The starting design was a nanobody set against an antibiotic biosynthesis monooxygenase from Bacillota, with all its CDR loops touching the target. Every structure described here, and every rise, fall or lack of change in affinity, was a computational estimate rather than a measurement.

Target sequence: MKNFYVTYKFKNAKDRSEFLREVKPYAQISRQEEGCVRYDYYYPAESDLELMLWEQWETAGCQEEHMRRPHFAKIGELKEKYEAETELMTEETV

Starting nanobody: EVQLVESGGGLVQPGGSLRLSCAASGYGVPALDFGWYRQAPGKGREFVAAISFTGKIKYADSVKGRFTISRDNSKNTVYLQMNSLRAEDTAVYYCAAEHFYSSSRLYWGQGTQVTVSS

A model of the two together, with the target as the first chain:
């Protein structure tokens, strides 16, 4: 399985909260995609400006297909709207 | 890792046209934002045009109305159509990409030379 840990950084806590509210419908759609095992957002315990997304996919190819879906572009529009910055870590699990 | 390969540069007369291509490969190509930059001899690298994977487009004022950026997602390629070329457009043109998942990293191609001369 392939894990994607995406950290979003926001200008302020209000933007983080609004982003999360707006992205939830697209997270729901993402969970229904073929090969999606997990697609969940997490609040870091010690940061008001960050949000972590944990994506888990059966294969990296499933995640590549996710990036081609219309709702992924909508997530991209939300990142642009709130001017969020992202960083990615990946790992494979046996 | 994303790799970018530019092509389409060359020698052209003033008023002529060229079309630059940038082929992208690697992981996450559908989520790339692309840009074109250029660098004339002895000058800094300057912004020319950008297109996000969500479809937003920007141009430098110096090229508006003359240059058109576009992308073909089925070919993982971004284009720069350059019309009404002028001597001041002479430069090495670079393709750049920013990944949706990594805002702190830019990927650069090798560059392609565009020369506008009589």
């Amino acid at each position: 399985m392939k894990n994607f840990y995406v950290t979003y950084k926001f200008k302020n806590a209000k933007d983080r909260s609004e982003f999360l509210r707006e992205v939830k419908p697209y997270a729901q759609i993402s969970r229904q995609e073929e090969g999606c095992v997990r697609y969940d957002y997490y609040y870091p315990a010690e940061s008001d400006l960050e949000l972590m997304l944990w994506e888990q996919w059966e294969t990296a190819g499933c995640q590549e297909e996710h990036m081609r879906r219309p709702h992924f572009a909508k997530i991209g529009e939300l990142k642009e709207k709130y001017e969020a910055e992202t960083e990615l870590m990946t790992e494979e699990t046996v | 890792e994303v790799q970018l390969v530019e092509s389409g540069g060359g020698l052209v007369q003033p008023g002529g046209s060229l079309r630059l291509s940038c082929a992208a490969s690697g992981y996450g190509v559908p989520a790339l934002d692309f840009g074109w930059y250029r660098q004339a001899p002895g000058k800094g690298r300057e912004f020319v045009a950008a297109i996000s994977f969500t479809g937003k487009i920007k141009y430098a004022d110096s090229v508006k109305g003359r240059f058109t950026i576009s992308r073909d997602n089925s070919k993982n390629t971004v284009y720069l159509q350059m019309n009404s070329l002028r001597a001041e457009d002479t430069a090495v043109y670079y393709c750049a990409a920013e990944h949706f998942y990594s805002s702190s990293r830019l990927y650069w191609g090798q560059g392609t030379q565009v020369t506008v001369s009589s």

Residues are numbered sequentially along each chain, not by an antibody scheme. In CDR1, Tyr27, Pro30 and Ala31 lay against the target's helical Met67. In CDR2, Phe53 packed on the target's Phe72 and Gly76, while Ser52, Thr54 and Lys56 gathered around its Glu80. In CDR3, Phe100 and Tyr101 reached between the target's helices and strands, and Ser102 to Ser104 ran along its strand from Glu85 to Leu88. Each step altered the baseline, the best design so far.

## Step 1: F53Y

F53Y was strongly disfavored by the calculation. Tyrosine kept this CDR2 residue's packing on the target's Phe72 and Gly76 and added a hydrogen bond to the Gly76 backbone, while the binder's Ser103 lost one to Lys79. These contacts did not explain so large a penalty.

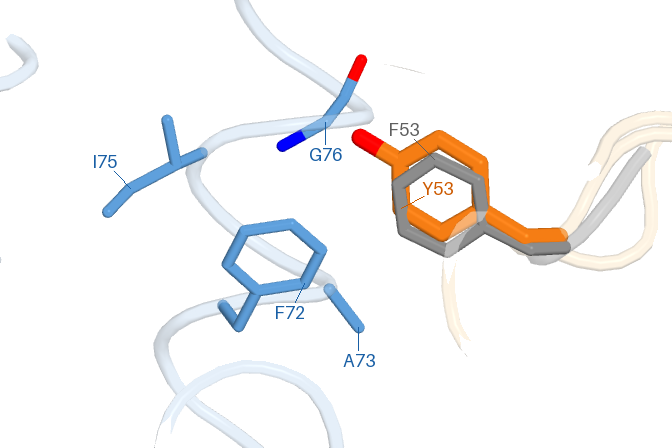
F53Y near the target's Phe72 and Gly76, with the old side chain gray, the new one orange and target residues blue. Dashes in these pictures mark polar contacts in a single prediction; only those that persist from model to model count as bonds in the text.

## Step 2: S102D

With S102D, predicted affinity was higher, and this became the baseline. In CDR3, serine's hydrogen bond to the target's Glu87 gave way to a backbone bond with Thr86. The binder's Tyr101 and Ser104 also lost bonds to Glu87, and Lys56 lost its salt bridge with Glu80. The loop may have settled better along the strand, though the contacts left the gain largely unexplained.

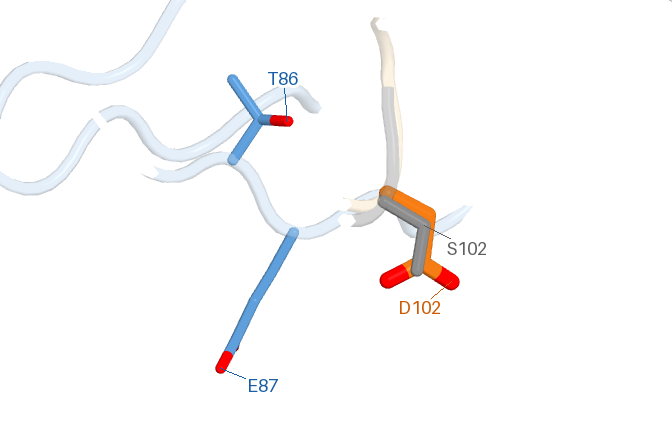
S102D beside the target's Thr86 and Glu87.

## Step 3: F100H

The F100H variant was predicted to bind worse. Phenylalanine had packed on the target's Phe72, Ile75, Gly76 and Lys79. Histidine kept only Lys79 of these, shifted toward Glu80 and lost a backbone bond to Thr86. A smaller, more polar ring probably suited this hydrophobic patch less well.

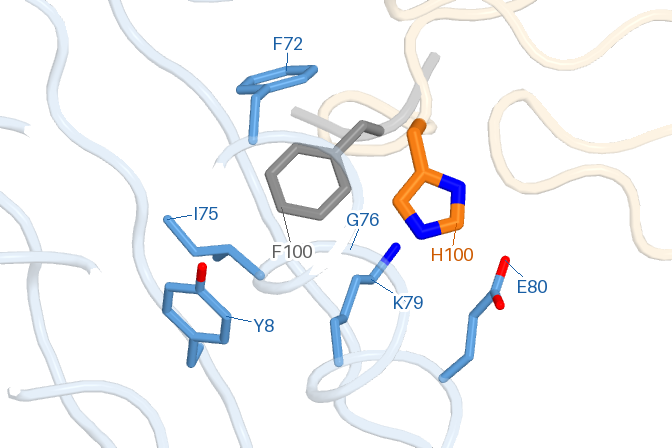
F100H among the target's Phe72, Ile75, Gly76, Lys79 and Glu80.

## Step 4: Y27I

Predicted affinity was far lower after Y27I. The CDR1 tyrosine had packed on the target's Phe4, Glu64 and Met67 and hydrogen-bonded to Gln63, whereas isoleucine made no lasting contact. The short, branched side chain apparently replaced neither the ring's reach nor its hydroxyl.

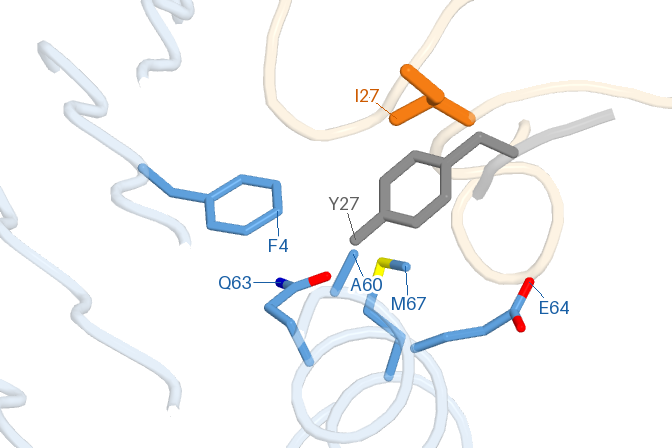
Y27I with the target's Phe4, Gln63, Glu64 and Met67.

## Step 5: K56R

K56R left predicted affinity essentially unchanged. Lysine in CDR2 now only grazed the target's Glu80, and arginine did the same, so exchanging one positive group for another altered little. The baseline kept lysine.

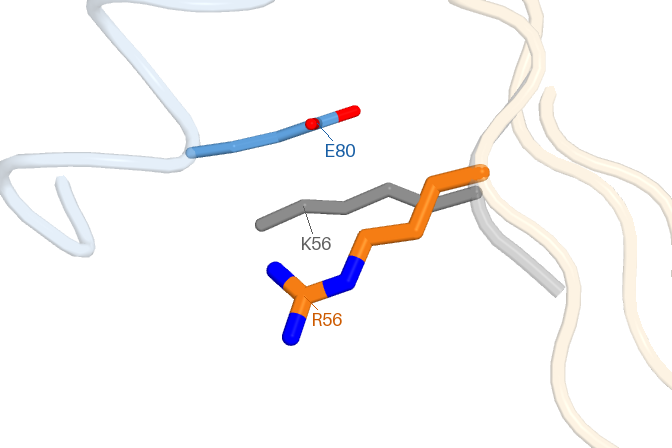
K56R near the target's Glu80.

## Step 6: Y27M

Y27M was inferior by the score. Methionine is longer and more flexible than isoleucine, yet it too lost tyrosine's packing and the hydrogen bond to the target's Gln63. Together, these changes suggested that hydrophobicity alone was not enough here.

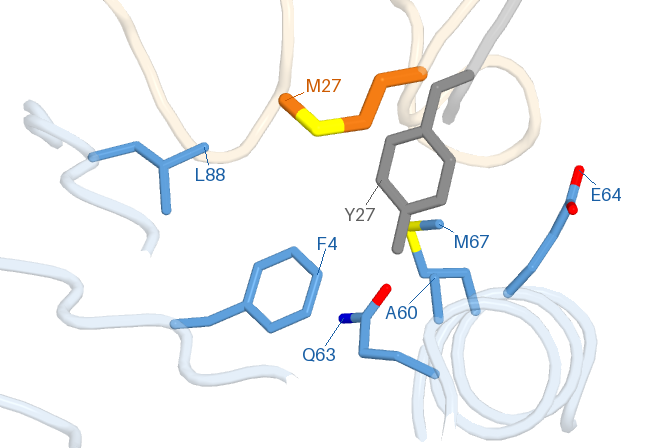
Y27M with the target's Phe4, Gln63, Glu64 and Met67.

## Step 7: D102N

The calculation neither favored nor disfavored D102N. Asparagine made the same backbone hydrogen bond to the target's Thr86, so the gain in step 2 probably owed more to shape or loop conformation than to negative charge. Asp102 stayed.

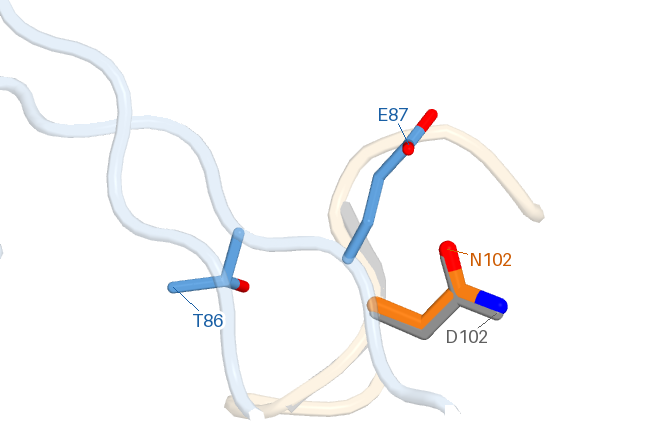
D102N beside the target's Thr86 and Glu87.

## Step 8: S103R

S103R lowered predicted affinity. The CDR3 serine had paired backbone to backbone with the target's Thr86 and hydrogen-bonded to Lys79, Glu85 and Thr86. Arginine lost this network and only brushed Glu85, despite their opposite charges. It was probably too bulky to lie close against the strand.

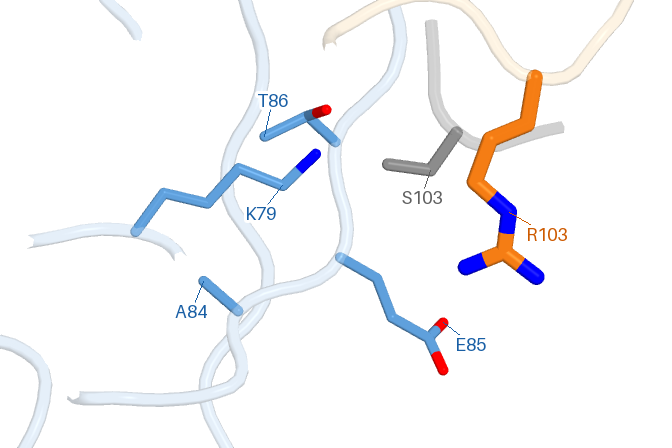
S103R with the target's Lys79, Glu85 and Thr86.

## Step 9: H99S

H99S was superior by the score and joined S102D in the baseline. Neither side chain at this CDR3 position did much directly: histidine skimmed the target's Met67 and Lys79, and serine skimmed Lys79 and Thr86. Elsewhere, the binder's Tyr27 gained packing on Ala60 and a hydrogen bond to its backbone, and Tyr101 reached Phe4, although Ser103 lost its bond to Lys79. The smaller residue may have let both tyrosines seat more fully.

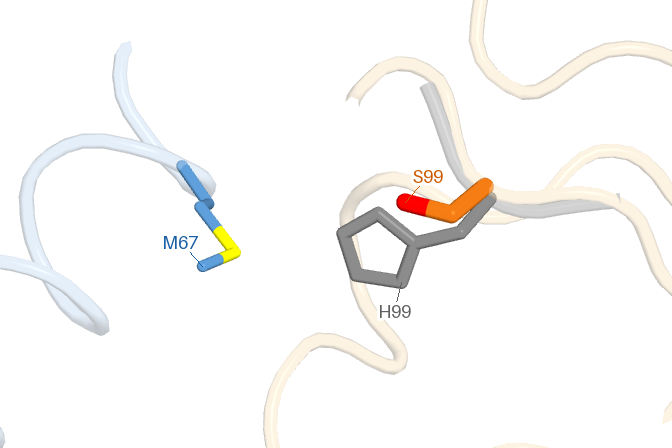
H99S near the target's Met67.

## Step 10: T54D

The calculation disfavored T54D. The CDR2 threonine had packed on the target's Gly76, Glu77 and Glu80 and hydrogen-bonded to Glu80. Aspartate lost that bond, as did the binder's Ser52, and brought negative charge close to both glutamates. Losing the hydroxyl probably hurt, with repulsion perhaps adding to the cost.

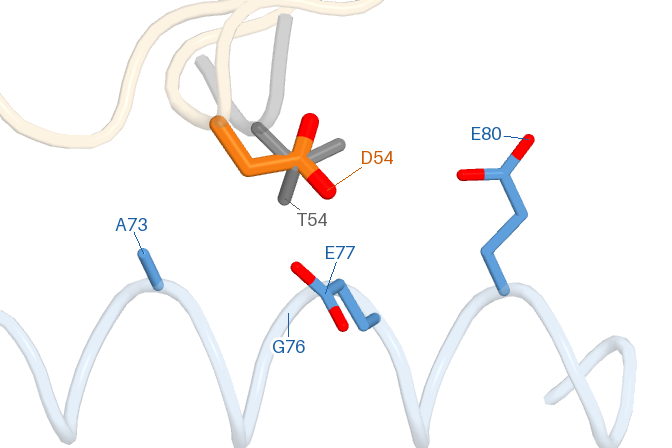
T54D with the target's Ala73, Gly76, Glu77 and Glu80.

## Step 11: S103T

After S103T, the design was predicted to bind about as well as the baseline, which kept serine. Threonine preserved the packing on the target's Glu85 and the backbone pairing with Thr86. One hydrogen bond to Thr86 disappeared, as did the binder's Phe100 bond to Lys79. Staying small and paired with the strand seemed to matter more than either bond.

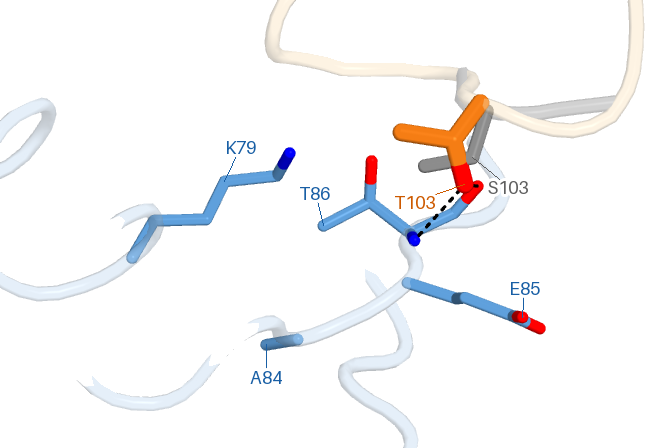
S103T with the target's Lys79, Glu85 and Thr86.

## Step 12: G28W

G28W came out level by the score and was not kept. Glycine in CDR1 had hardly met the target, while tryptophan packed on its Phe4, Met67 and Leu88. The binder's Tyr101 lost contact with Phe4, however, so the new ring may partly have traded one contact for another.

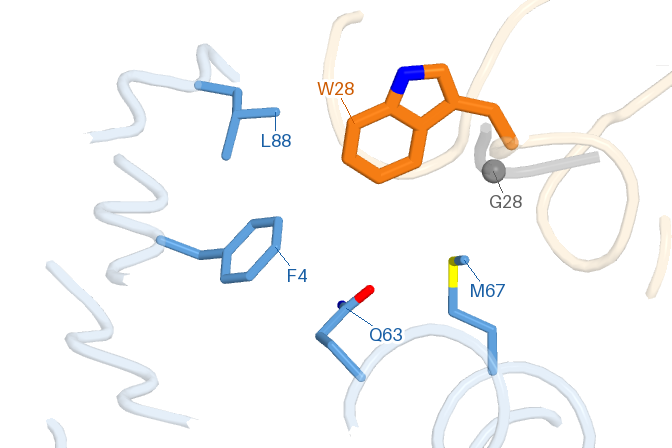
G28W with the target's Phe4, Met67 and Leu88.

## Step 13: F100Y

Predicted affinity held steady with F100Y, and phenylalanine stayed. Tyrosine retained all the packing and added a hydrogen bond to the target's Tyr8, but lost the backbone bond to Lys79. Set beside step 3, this suggested that the six-membered aromatic ring mattered and the hydroxyl was optional.

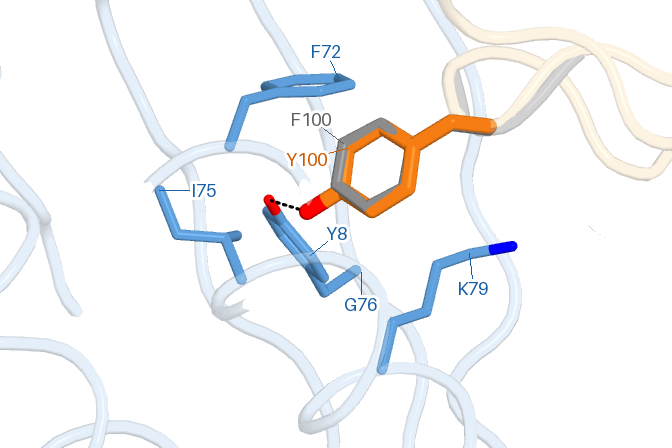
F100Y among the target's Tyr8, Phe72, Ile75, Gly76 and Lys79.

## Step 14: P30S

P30S made no clear difference to predicted binding, and the baseline kept proline. That CDR1 residue had packed on the target's Met67 and Arg68, which serine touched only lightly. Its packing therefore appeared to contribute little.

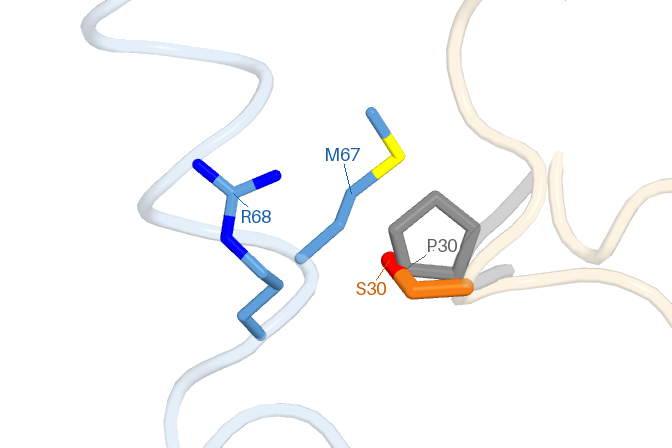
P30S near the target's Met67 and Arg68.

## Step 15: G28M

The calculation was indifferent to G28M, so glycine remained. Methionine added packing on the target's Phe4, and the binder's Tyr27 gained a hydrogen bond to the Glu64 backbone. As with tryptophan, more contact did not translate into higher predicted affinity.

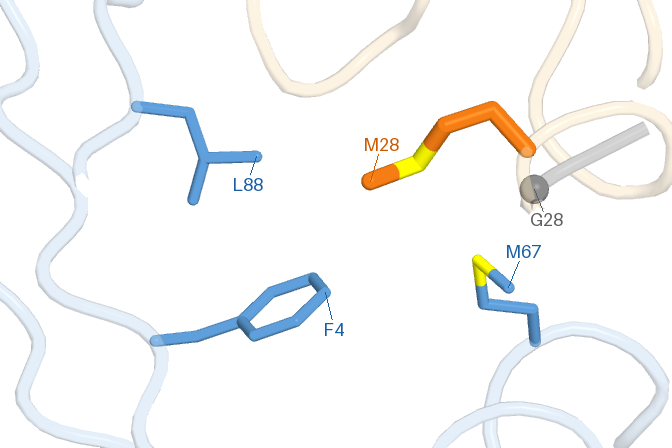
G28M with the target's Phe4, Met67 and Leu88.

## Step 16: K56R

Tried on the baseline that now carried Ser99, K56R was again neutral by the score and was not kept. This time arginine packed on the target's Glu80, where lysine had only grazed it, but no salt bridge formed.

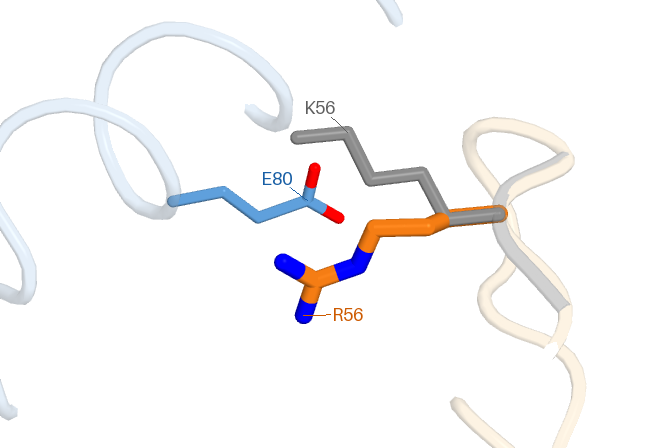
K56R beside the target's Glu80.

## Step 17: T54N

T54N was predicted to bind worse. Asparagine packed only on the target's Ala73, and the hydrogen bonds from the binder's positions 52 and 54 to Glu80 both vanished. Since an uncharged residue also suffered, the loss of threonine's fit and hydroxyl was the likelier common cause here and in step 10.

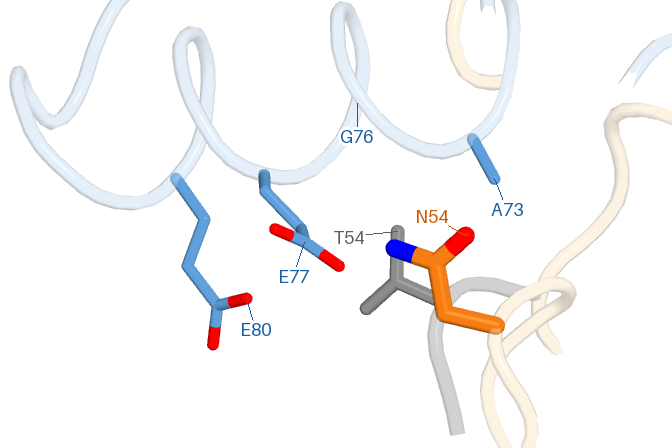
T54N with the target's Ala73, Gly76, Glu77 and Glu80.

## The final design and its interface

The best design was the baseline from step 9, carrying H99S/S102D. It was far superior to the start by the score, and its interface was modelled with confidence.

Final nanobody: EVQLVESGGGLVQPGGSLRLSCAASGYGVPALDFGWYRQAPGKGREFVAAISFTGKIKYADSVKGRFTISRDNSKNTVYLQMNSLRAEDTAVYYCAAESFYDSSRLYWGQGTQVTVSS

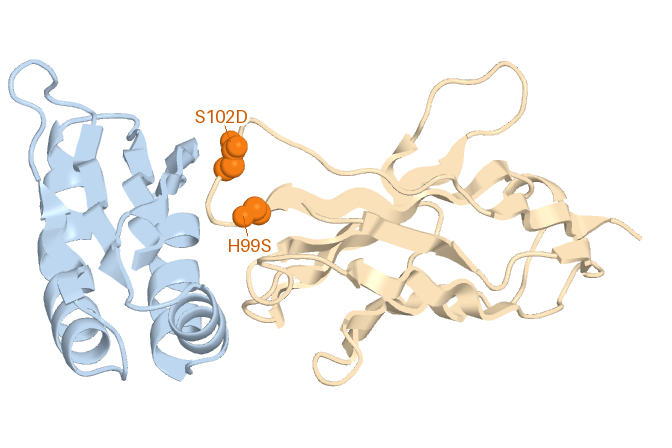
The whole final complex, with the target pale blue, the binder pale orange and the side chains that differ from the start as orange spheres.

The predictions favored aromatic side chains on the hydrophobic surface between the target's helices and strands: Tyr27 against Phe4 and Met67 with a hydrogen bond to Gln63, Phe53 on Phe72 and Gly76, and phenylalanine or tyrosine at 100 against Phe72 and Ile75. The binder's Tyr101 was central in the models, though never varied. Around these, the calculation favored Thr54 joining Ser52 at the target's Glu80, serine or threonine at 103 paired with Thr86, aspartate or asparagine at 102, and a small serine at 99.

The changes tried at binder positions 28, 30 and 56 offered no predicted gain. The predictions argued against aliphatic residues at 27, tyrosine at 53, aspartate or asparagine at 54, histidine at 100, and a bulky arginine at 103.